Q: The target is a DUF2663 domain-containing protein from Bacillaceae.

Target sequence: MEEVIKNLEDWTDPATKQMLQNLVERKRKYDRLKSQHQLILFVAVSFSCFYFYYVYRLIYLPHFHSVTALFSAFFDDRFNPFFLFALLAVYGITGIWKRKADEAEEEFEALRREIIDKSKDLWDDGGSWRKRHIVFEIMKNHFDINLYHENK

Starting minibinder sequence: SLFTIMMFKGTIASIEFLISALRPILKEDPPEAKPIIRNAIRGFQDDEEYLEEELEEAEEKEAASN

A model of the two together, with the target as the first chain:
Amino acid sequence: MEEVIKNLEDWTDPATKQMLQNLVERKRKYDRLKSQHQLILFVAVSFSCFYFYYVYRLIYLPHFHSVTALFSAFFDDRFNPFFLFALLAVYGITGIWKRKADEAEEEFEALRREIIDKSKDLWDDGGSWRKRHIVFEIMKNHFDINLYHENK
Amino acid sequence: SLFTIMMFKGTIASIEFLISALRPILKEDPPEAKPIIRNAIRGFQDDEEYLEEELEEAEEKEAASN
């Protein structure tokens, strides 16, 4: 459990602290998958540009005078099957990571909205209720989690 | 960070280049290839839109830090 959540005052009960810890863990999972997807996408686009240059310089320019020659050169090239496979594989991986990141986002947002919607029950006496903004500021400042508004 | 912003901008520019390379193939009008090329362009456009949103968010965070 995060020290900042563990050190919350007694006016936040242990079950609520565990719920906040779960939210932080879902945020971290989402952020990790999002960053991995963006890196994989950068690699995929960079490799696509390389492959375009490879095909243009080594296959198209020597054979552009004949459609038959282009077709033959494309399929007879020694390295082209490896680059096509690699291209398809990296875009497949990009799609997988996009789905994983989207699922992690949905899991995080579901719990975040539950906490916002049920915040009266989580801090269920008047003193605790008025102090809930202290927890929300901690979550926002330490973990970049906004509990004040459902939007964003 | 500035590195993240530069990475997004570079990737967006590369996507625009790839789209521009694919559009002339649609003018060649081989009917079997048109759906494949349209789907590829749509995929790049979706990726570009995603990255433009992330770039705007990253620029807002950088501006708030200054």

A: All structures and binding effects described here are predictions rather than measurements.

Q: What does valine in place of the binder's Leu18 do?

A: Leu18, in helix 1, rests against the target's Ser48 and Cys49. This candidate is predicted to bind more weakly than the start. It has no reliable pose, but the shorter valine probably cannot reach as far across the interface.

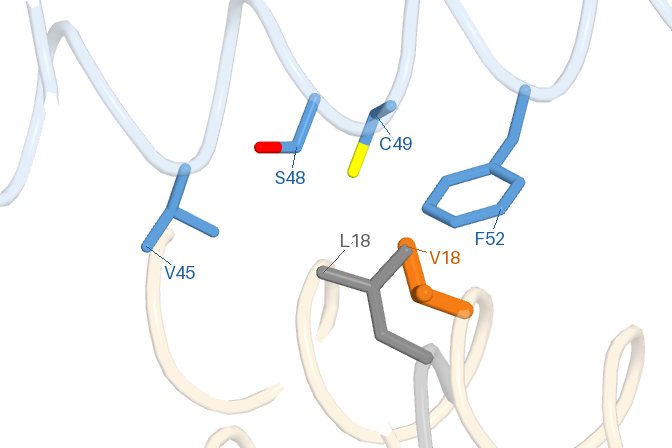
Valine (orange) in place of Leu18 (gray), with the target's Val45, Ser48, Cys49 and Phe52 in blue. Only one of the repeated predictions is pictured each time, with dashes for its possible hydrogen bonds; the text follows the consensus of the predictions, so the two can differ.

Q: And valine in place of Phe44?

A: Phe44, in binder helix 2, only grazes the target's Tyr91. The mutation is predicted to weaken binding and leaves the binder's placement uncertain. So light a contact hardly explains that; valine's smaller size or poorer fit to helices may contribute.

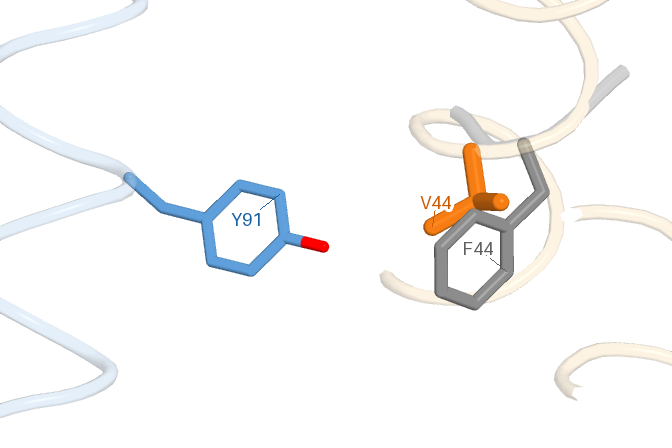
Valine in place of Phe44, with the target's Tyr91.

Q: What about tyrosine in place of Glu54?

A: From helix 2, Glu54 forms a salt bridge with the target's Lys34 and a hydrogen bond with its Gln38. The candidate is predicted to bind more weakly. No dependable pose emerges, but an uncharged tyrosine could not keep the salt bridge.

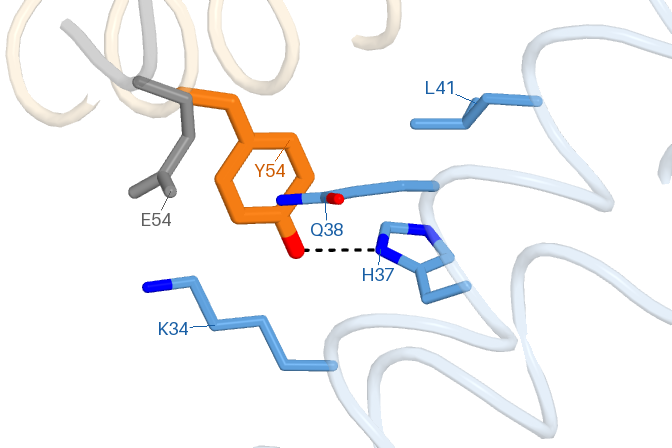
Tyrosine in place of Glu54, with the target's Lys34, His37, Gln38 and Leu41.

Q: How does aspartate in place of Glu54 fare?

A: It keeps the charge that pairs with the target's Lys34, yet is predicted to weaken binding. Its contacts are uncertain. Aspartate is one carbon shorter, so reach probably matters as well as charge.

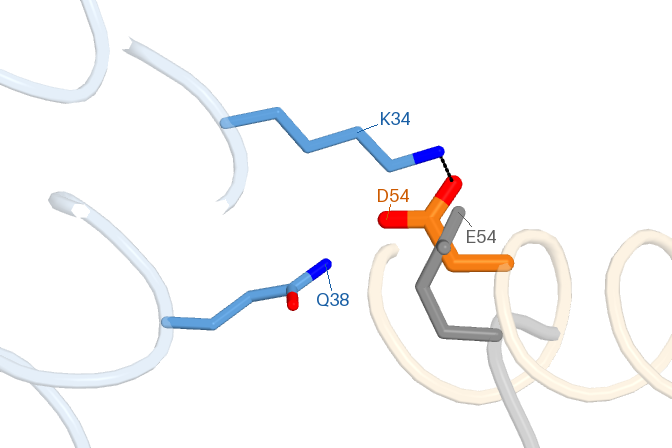
Aspartate in place of Glu54, with the target's Lys34 and Gln38.

Q: What happens with valine in place of Asp47?

A: Asp47, in helix 2, lies against the target's Leu41. This candidate is predicted to bind more weakly, with no clear docking position. A hydrophobic side chain might seem a natural partner for leucine, but valine's branching near the backbone may fit poorly.

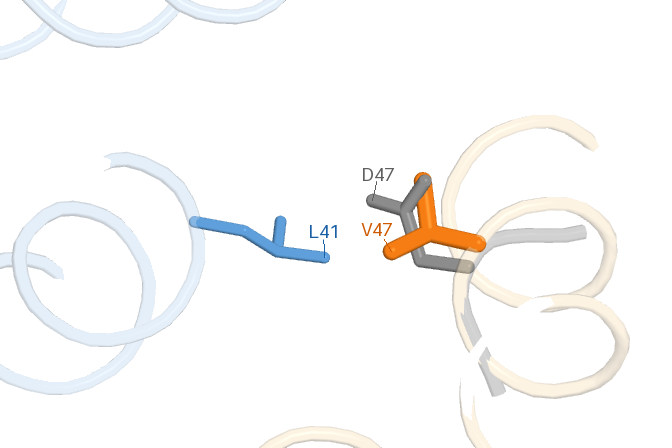
Valine in place of Asp47, overlaid on the earlier design's pose, with the target's Leu41.

Q: And lysine in place of Leu18?

A: Replacing the leucine that meets the target's Ser48 and Cys49 is again predicted to weaken binding. The pose is unresolved, though burying a charge on this largely nonpolar surface would probably be costly.

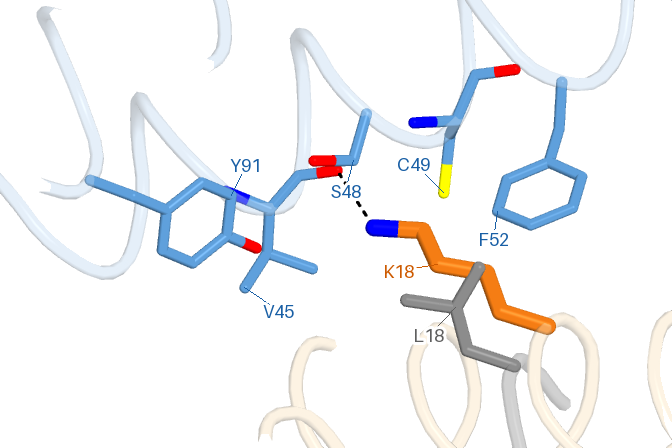
Lysine in place of Leu18, with the target's Ser48, Cys49 and Phe52.

Q: What about tyrosine in place of Leu18?

A: This offers an aromatic ring to the same target pair, Ser48 and Cys49. The candidate is predicted to bind more weakly and cannot be placed reliably. The ring may be too bulky for a space that suits leucine.

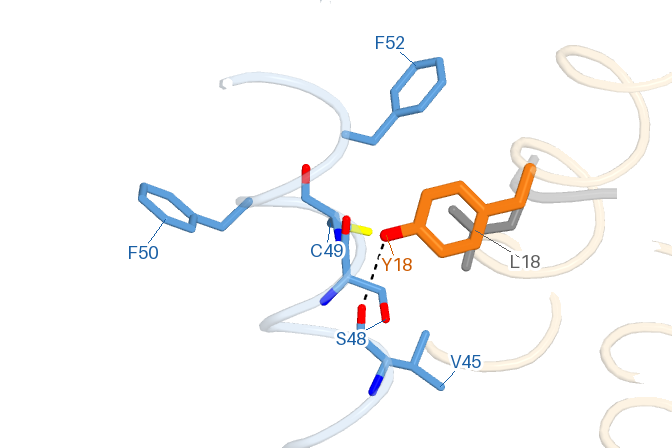
Tyrosine in place of Leu18, with the target's Ser48, Cys49 and Phe52.

Q: What does tyrosine in place of Phe8 do?

A: Phe8, in helix 1, leans on the target's Gln38. Adding a hydroxyl is predicted to weaken binding, so the start remains the best design so far. There is no trustworthy pose to show why.

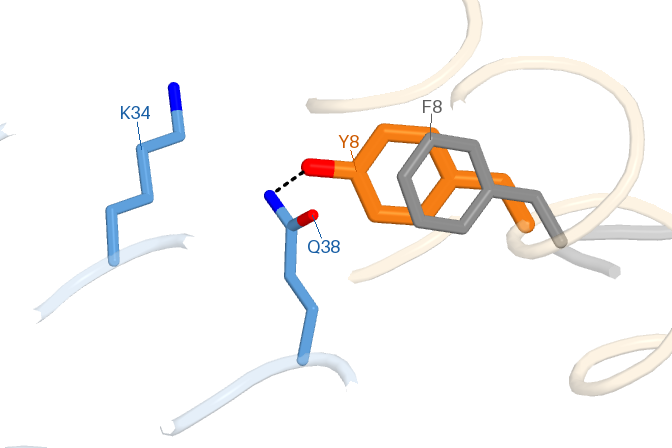
Tyrosine in place of Phe8, with the target's Lys34 and Gln38.

Q: And methionine in place of Ser14?

A: Ser14, in helix 1, just brushes the target's Val45 and Cys49. This candidate is predicted to bind far more tightly and becomes the best design so far. Met14 nestles against the target's Phe42, Val45 and Cys49. Its long, flexible, nonpolar side chain likely fills a hydrophobic space that the small, polar serine leaves open.

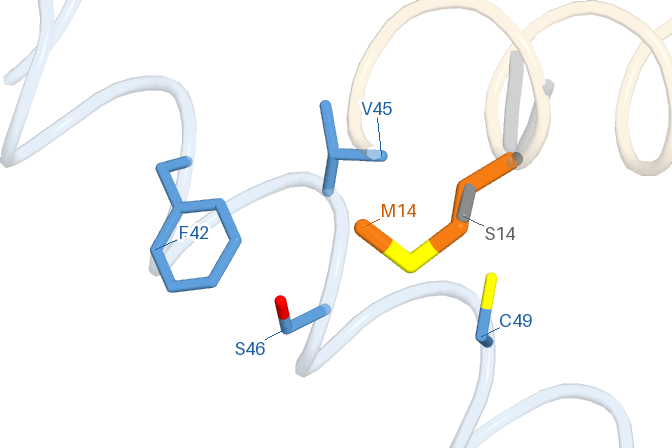
Methionine in place of Ser14, with the target's Phe42, Val45, Ser46 and Cys49.

Q: With Met14 kept, what about threonine in place of Gly10?

A: Gly10, in helix 1, has no lasting contact with the target. The mutation is predicted to strengthen binding and is carried forward. Thr10 only skims the target's Phe42, so some of the benefit may come from steadying the helix by removing a flexible glycine.

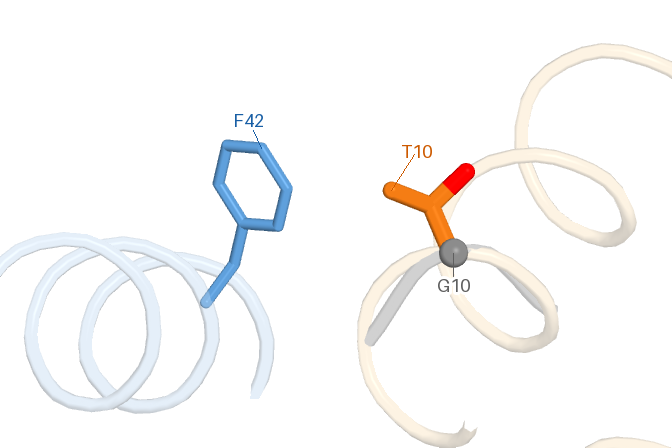
Threonine in place of Gly10, with the target's Phe42.

Q: How does lysine in place of Leu18 fare on this background?

A: Leu18 still sits against the target's Ser48 and Cys49. The candidate is predicted to bind far more weakly than the best design so far. Lys18 hydrogen-bonds to the target's Ser48 and touches its Cys49 and Phe52. That Phe52 also trades the binder's Phe17 and Ala21 for its Leu22 and Phe44. The interface appears to shift around the charge, at a cost the hydrogen bond does not repay.

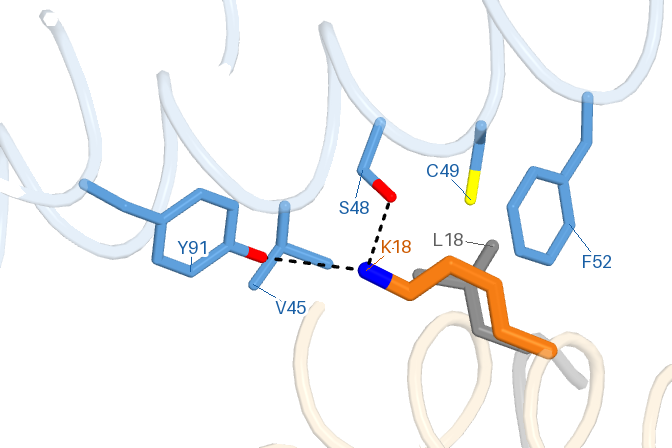
Lysine in place of Leu18, with the target's Val45, Ser48, Cys49, Phe52 and Tyr91.

Q: What about leucine in place of Phe44?

A: Phe44 now lightly touches the target's Ser48 and Tyr91. Predicted binding is about the same, so phenylalanine stays. Leu44 grazes only the target's Tyr91, and an aromatic ring seems unnecessary here.

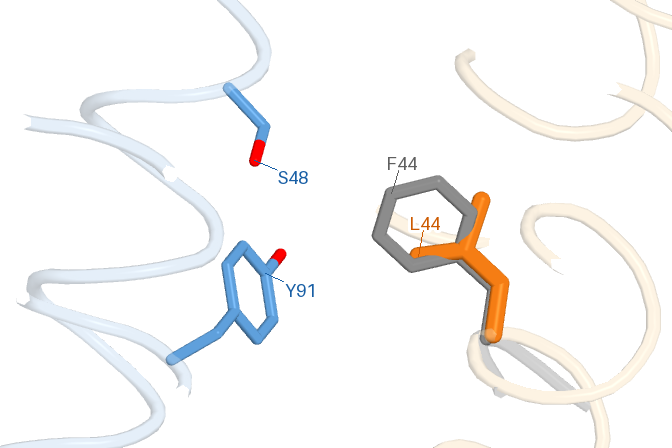
Leucine in place of Phe44, with the target's Ser48 and Tyr91.

Q: And tyrosine in place of Phe44?

A: This adds a hydroxyl to the ring near the target's Ser48 and Tyr91. The candidate is predicted to bind about as tightly and is not kept. Tyr44 gains a hydrogen bond to that serine, which may merely replace bonds to water.

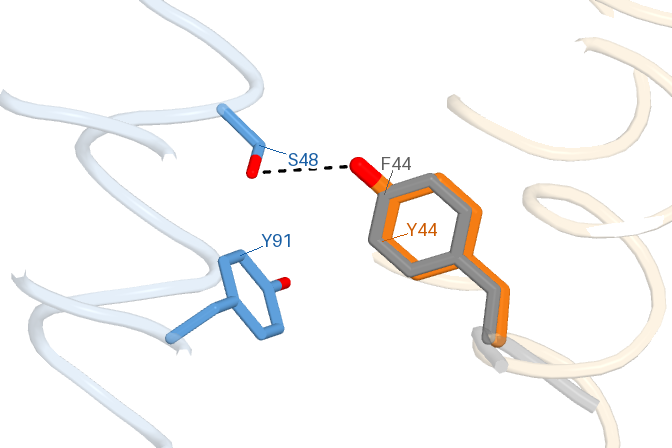
Tyrosine in place of Phe44, with the target's Ser48 and Tyr91.

Q: What does proline in place of Asp47 do?

A: Asp47 still contacts the target's Leu41. The mutation is predicted to weaken binding greatly, and no convincing pose results. Proline lacks the backbone hydrogen used in helical hydrogen bonds, so it probably distorts helix 2.

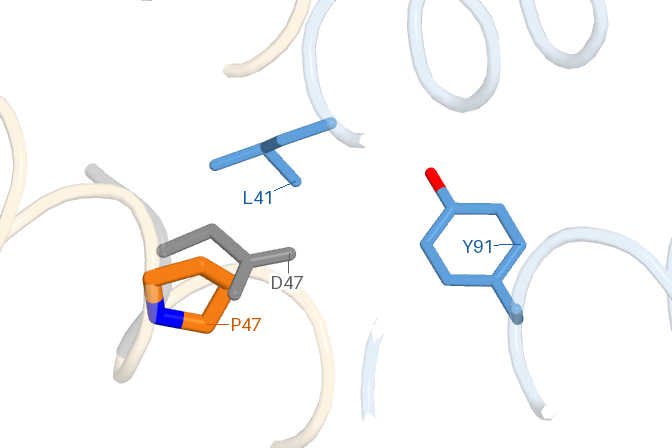
Proline in place of Asp47, overlaid on the earlier design's pose, with the target's Leu41 and Tyr91.

Q: How about glutamate in place of Asp47?

A: The charge beside the target's Leu41 is preserved, but the candidate is predicted to bind much more weakly. Its placement is uncertain. Charge alone seems insufficient, and the extra length may be hard to accommodate.

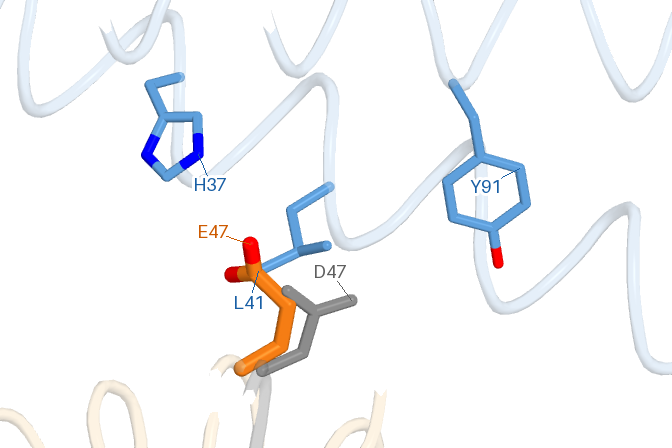
Glutamate in place of Asp47, with the target's His37, Leu41 and Tyr91.

Q: And leucine in place of Phe8?

A: Phe8 still rests on the target's Gln38. This mutation is predicted to strengthen binding and joins the best design so far. Leu8 keeps that contact, while the binder's Met7 gains the target's Gln38 and Leu39, and its Thr10 settles against the target's Phe42. The binder's Tyr50 loses its hydrogen bond and packing with Gln38. A smaller side chain may let helix 1 sit closer, which would also fit the result with the larger tyrosine.

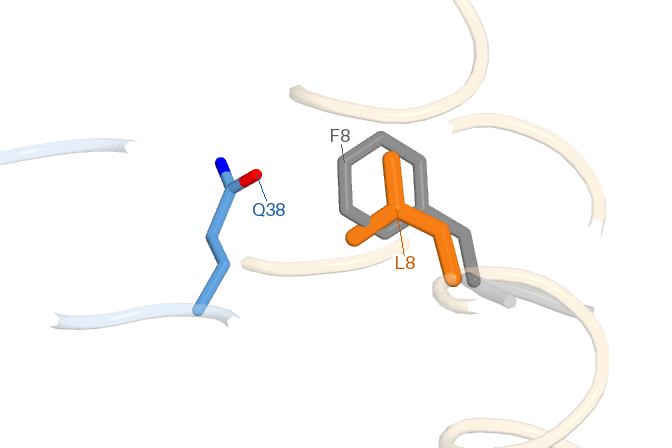
Leucine in place of Phe8, with the target's Gln38.

Q: What happens with tryptophan in place of Thr11?

A: Thr11, in helix 1, is tucked against the target's Phe42 and Val45. The candidate is predicted to bind far more weakly. It lacks a reliable pose, plausibly because the large ring cannot fit this snug site.

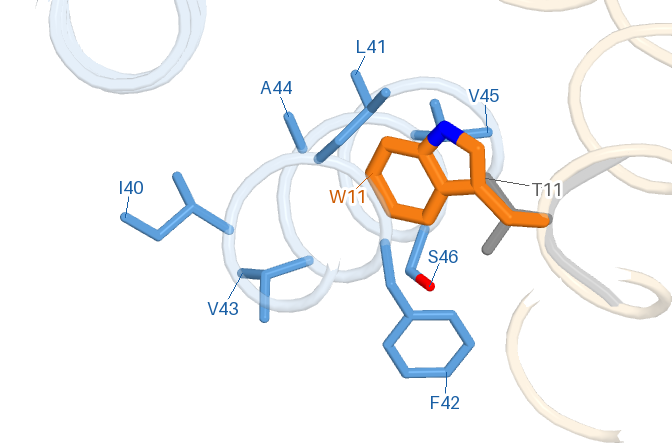
Tryptophan in place of Thr11, overlaid on the earlier design's pose, with target residues including Leu41, Phe42 and Val45.

Q: And tryptophan in place of Asp47?

A: This replaces the aspartate lying against the target's Leu41, and is predicted to weaken binding sharply. The new contacts are unresolved, though crowding is a likely cause.

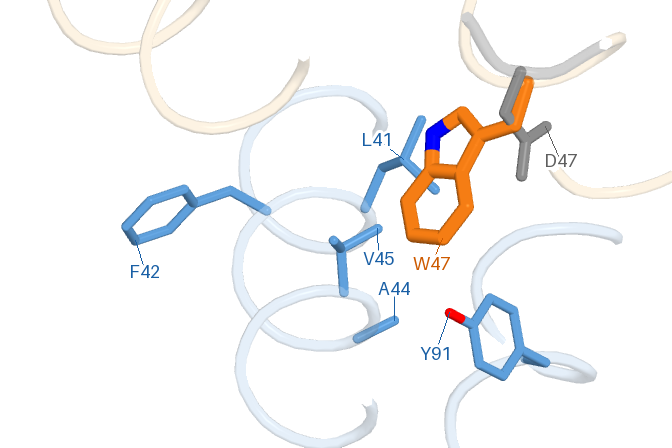
Tryptophan in place of Asp47, overlaid on the earlier design's pose, with target residues including Leu41, Val45 and Tyr91.

Q: Which design is best overall?

A: It has leucine in place of Phe8, threonine in place of Gly10 and methionine in place of Ser14. It is predicted to bind far more tightly than the start, with a confidently modelled interface.

Final sequence: SLFTIMMLKTTIAMIEFLISALRPILKEDPPEAKPIIRNAIRGFQDDEEYLEEELEEAEEKEAASN

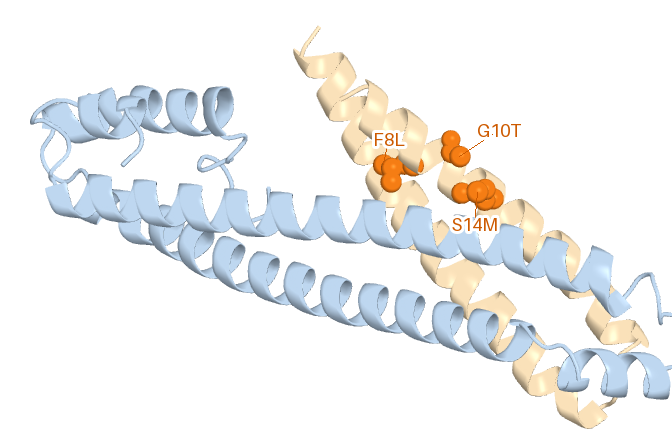
The final complex, with the target pale blue, the binder pale orange and the side chains that differ from the start as orange spheres.

Q: What does this target want from a binder?

A: The predictions favor a largely nonpolar helix face along the target's Phe42, Val45, Cys49 and Phe52. On the binder, that means a long hydrophobic side chain such as methionine at 14, leucine at 8 and 18, and compact threonines at 10 and 11. Met7, Ile15, Phe17 and Ala21 complete that face, though no candidate varies them.

On binder helix 2, they favor the short Asp47 beside the target's Leu41, and Glu54 with the charge and reach to meet the target's Lys34 and Gln38. The binder's Tyr50 and Leu51 add packing and its Lys61 pairs with the target's Asp144, all likewise unvaried. Position 44 accepts phenylalanine, leucine or tyrosine.

The predictions disfavor valine at 44, tyrosine at 8, great bulk at 11, a shorter, charged or aromatic residue at 18, and every replacement tried at 47 and 54, even those that keep the charge.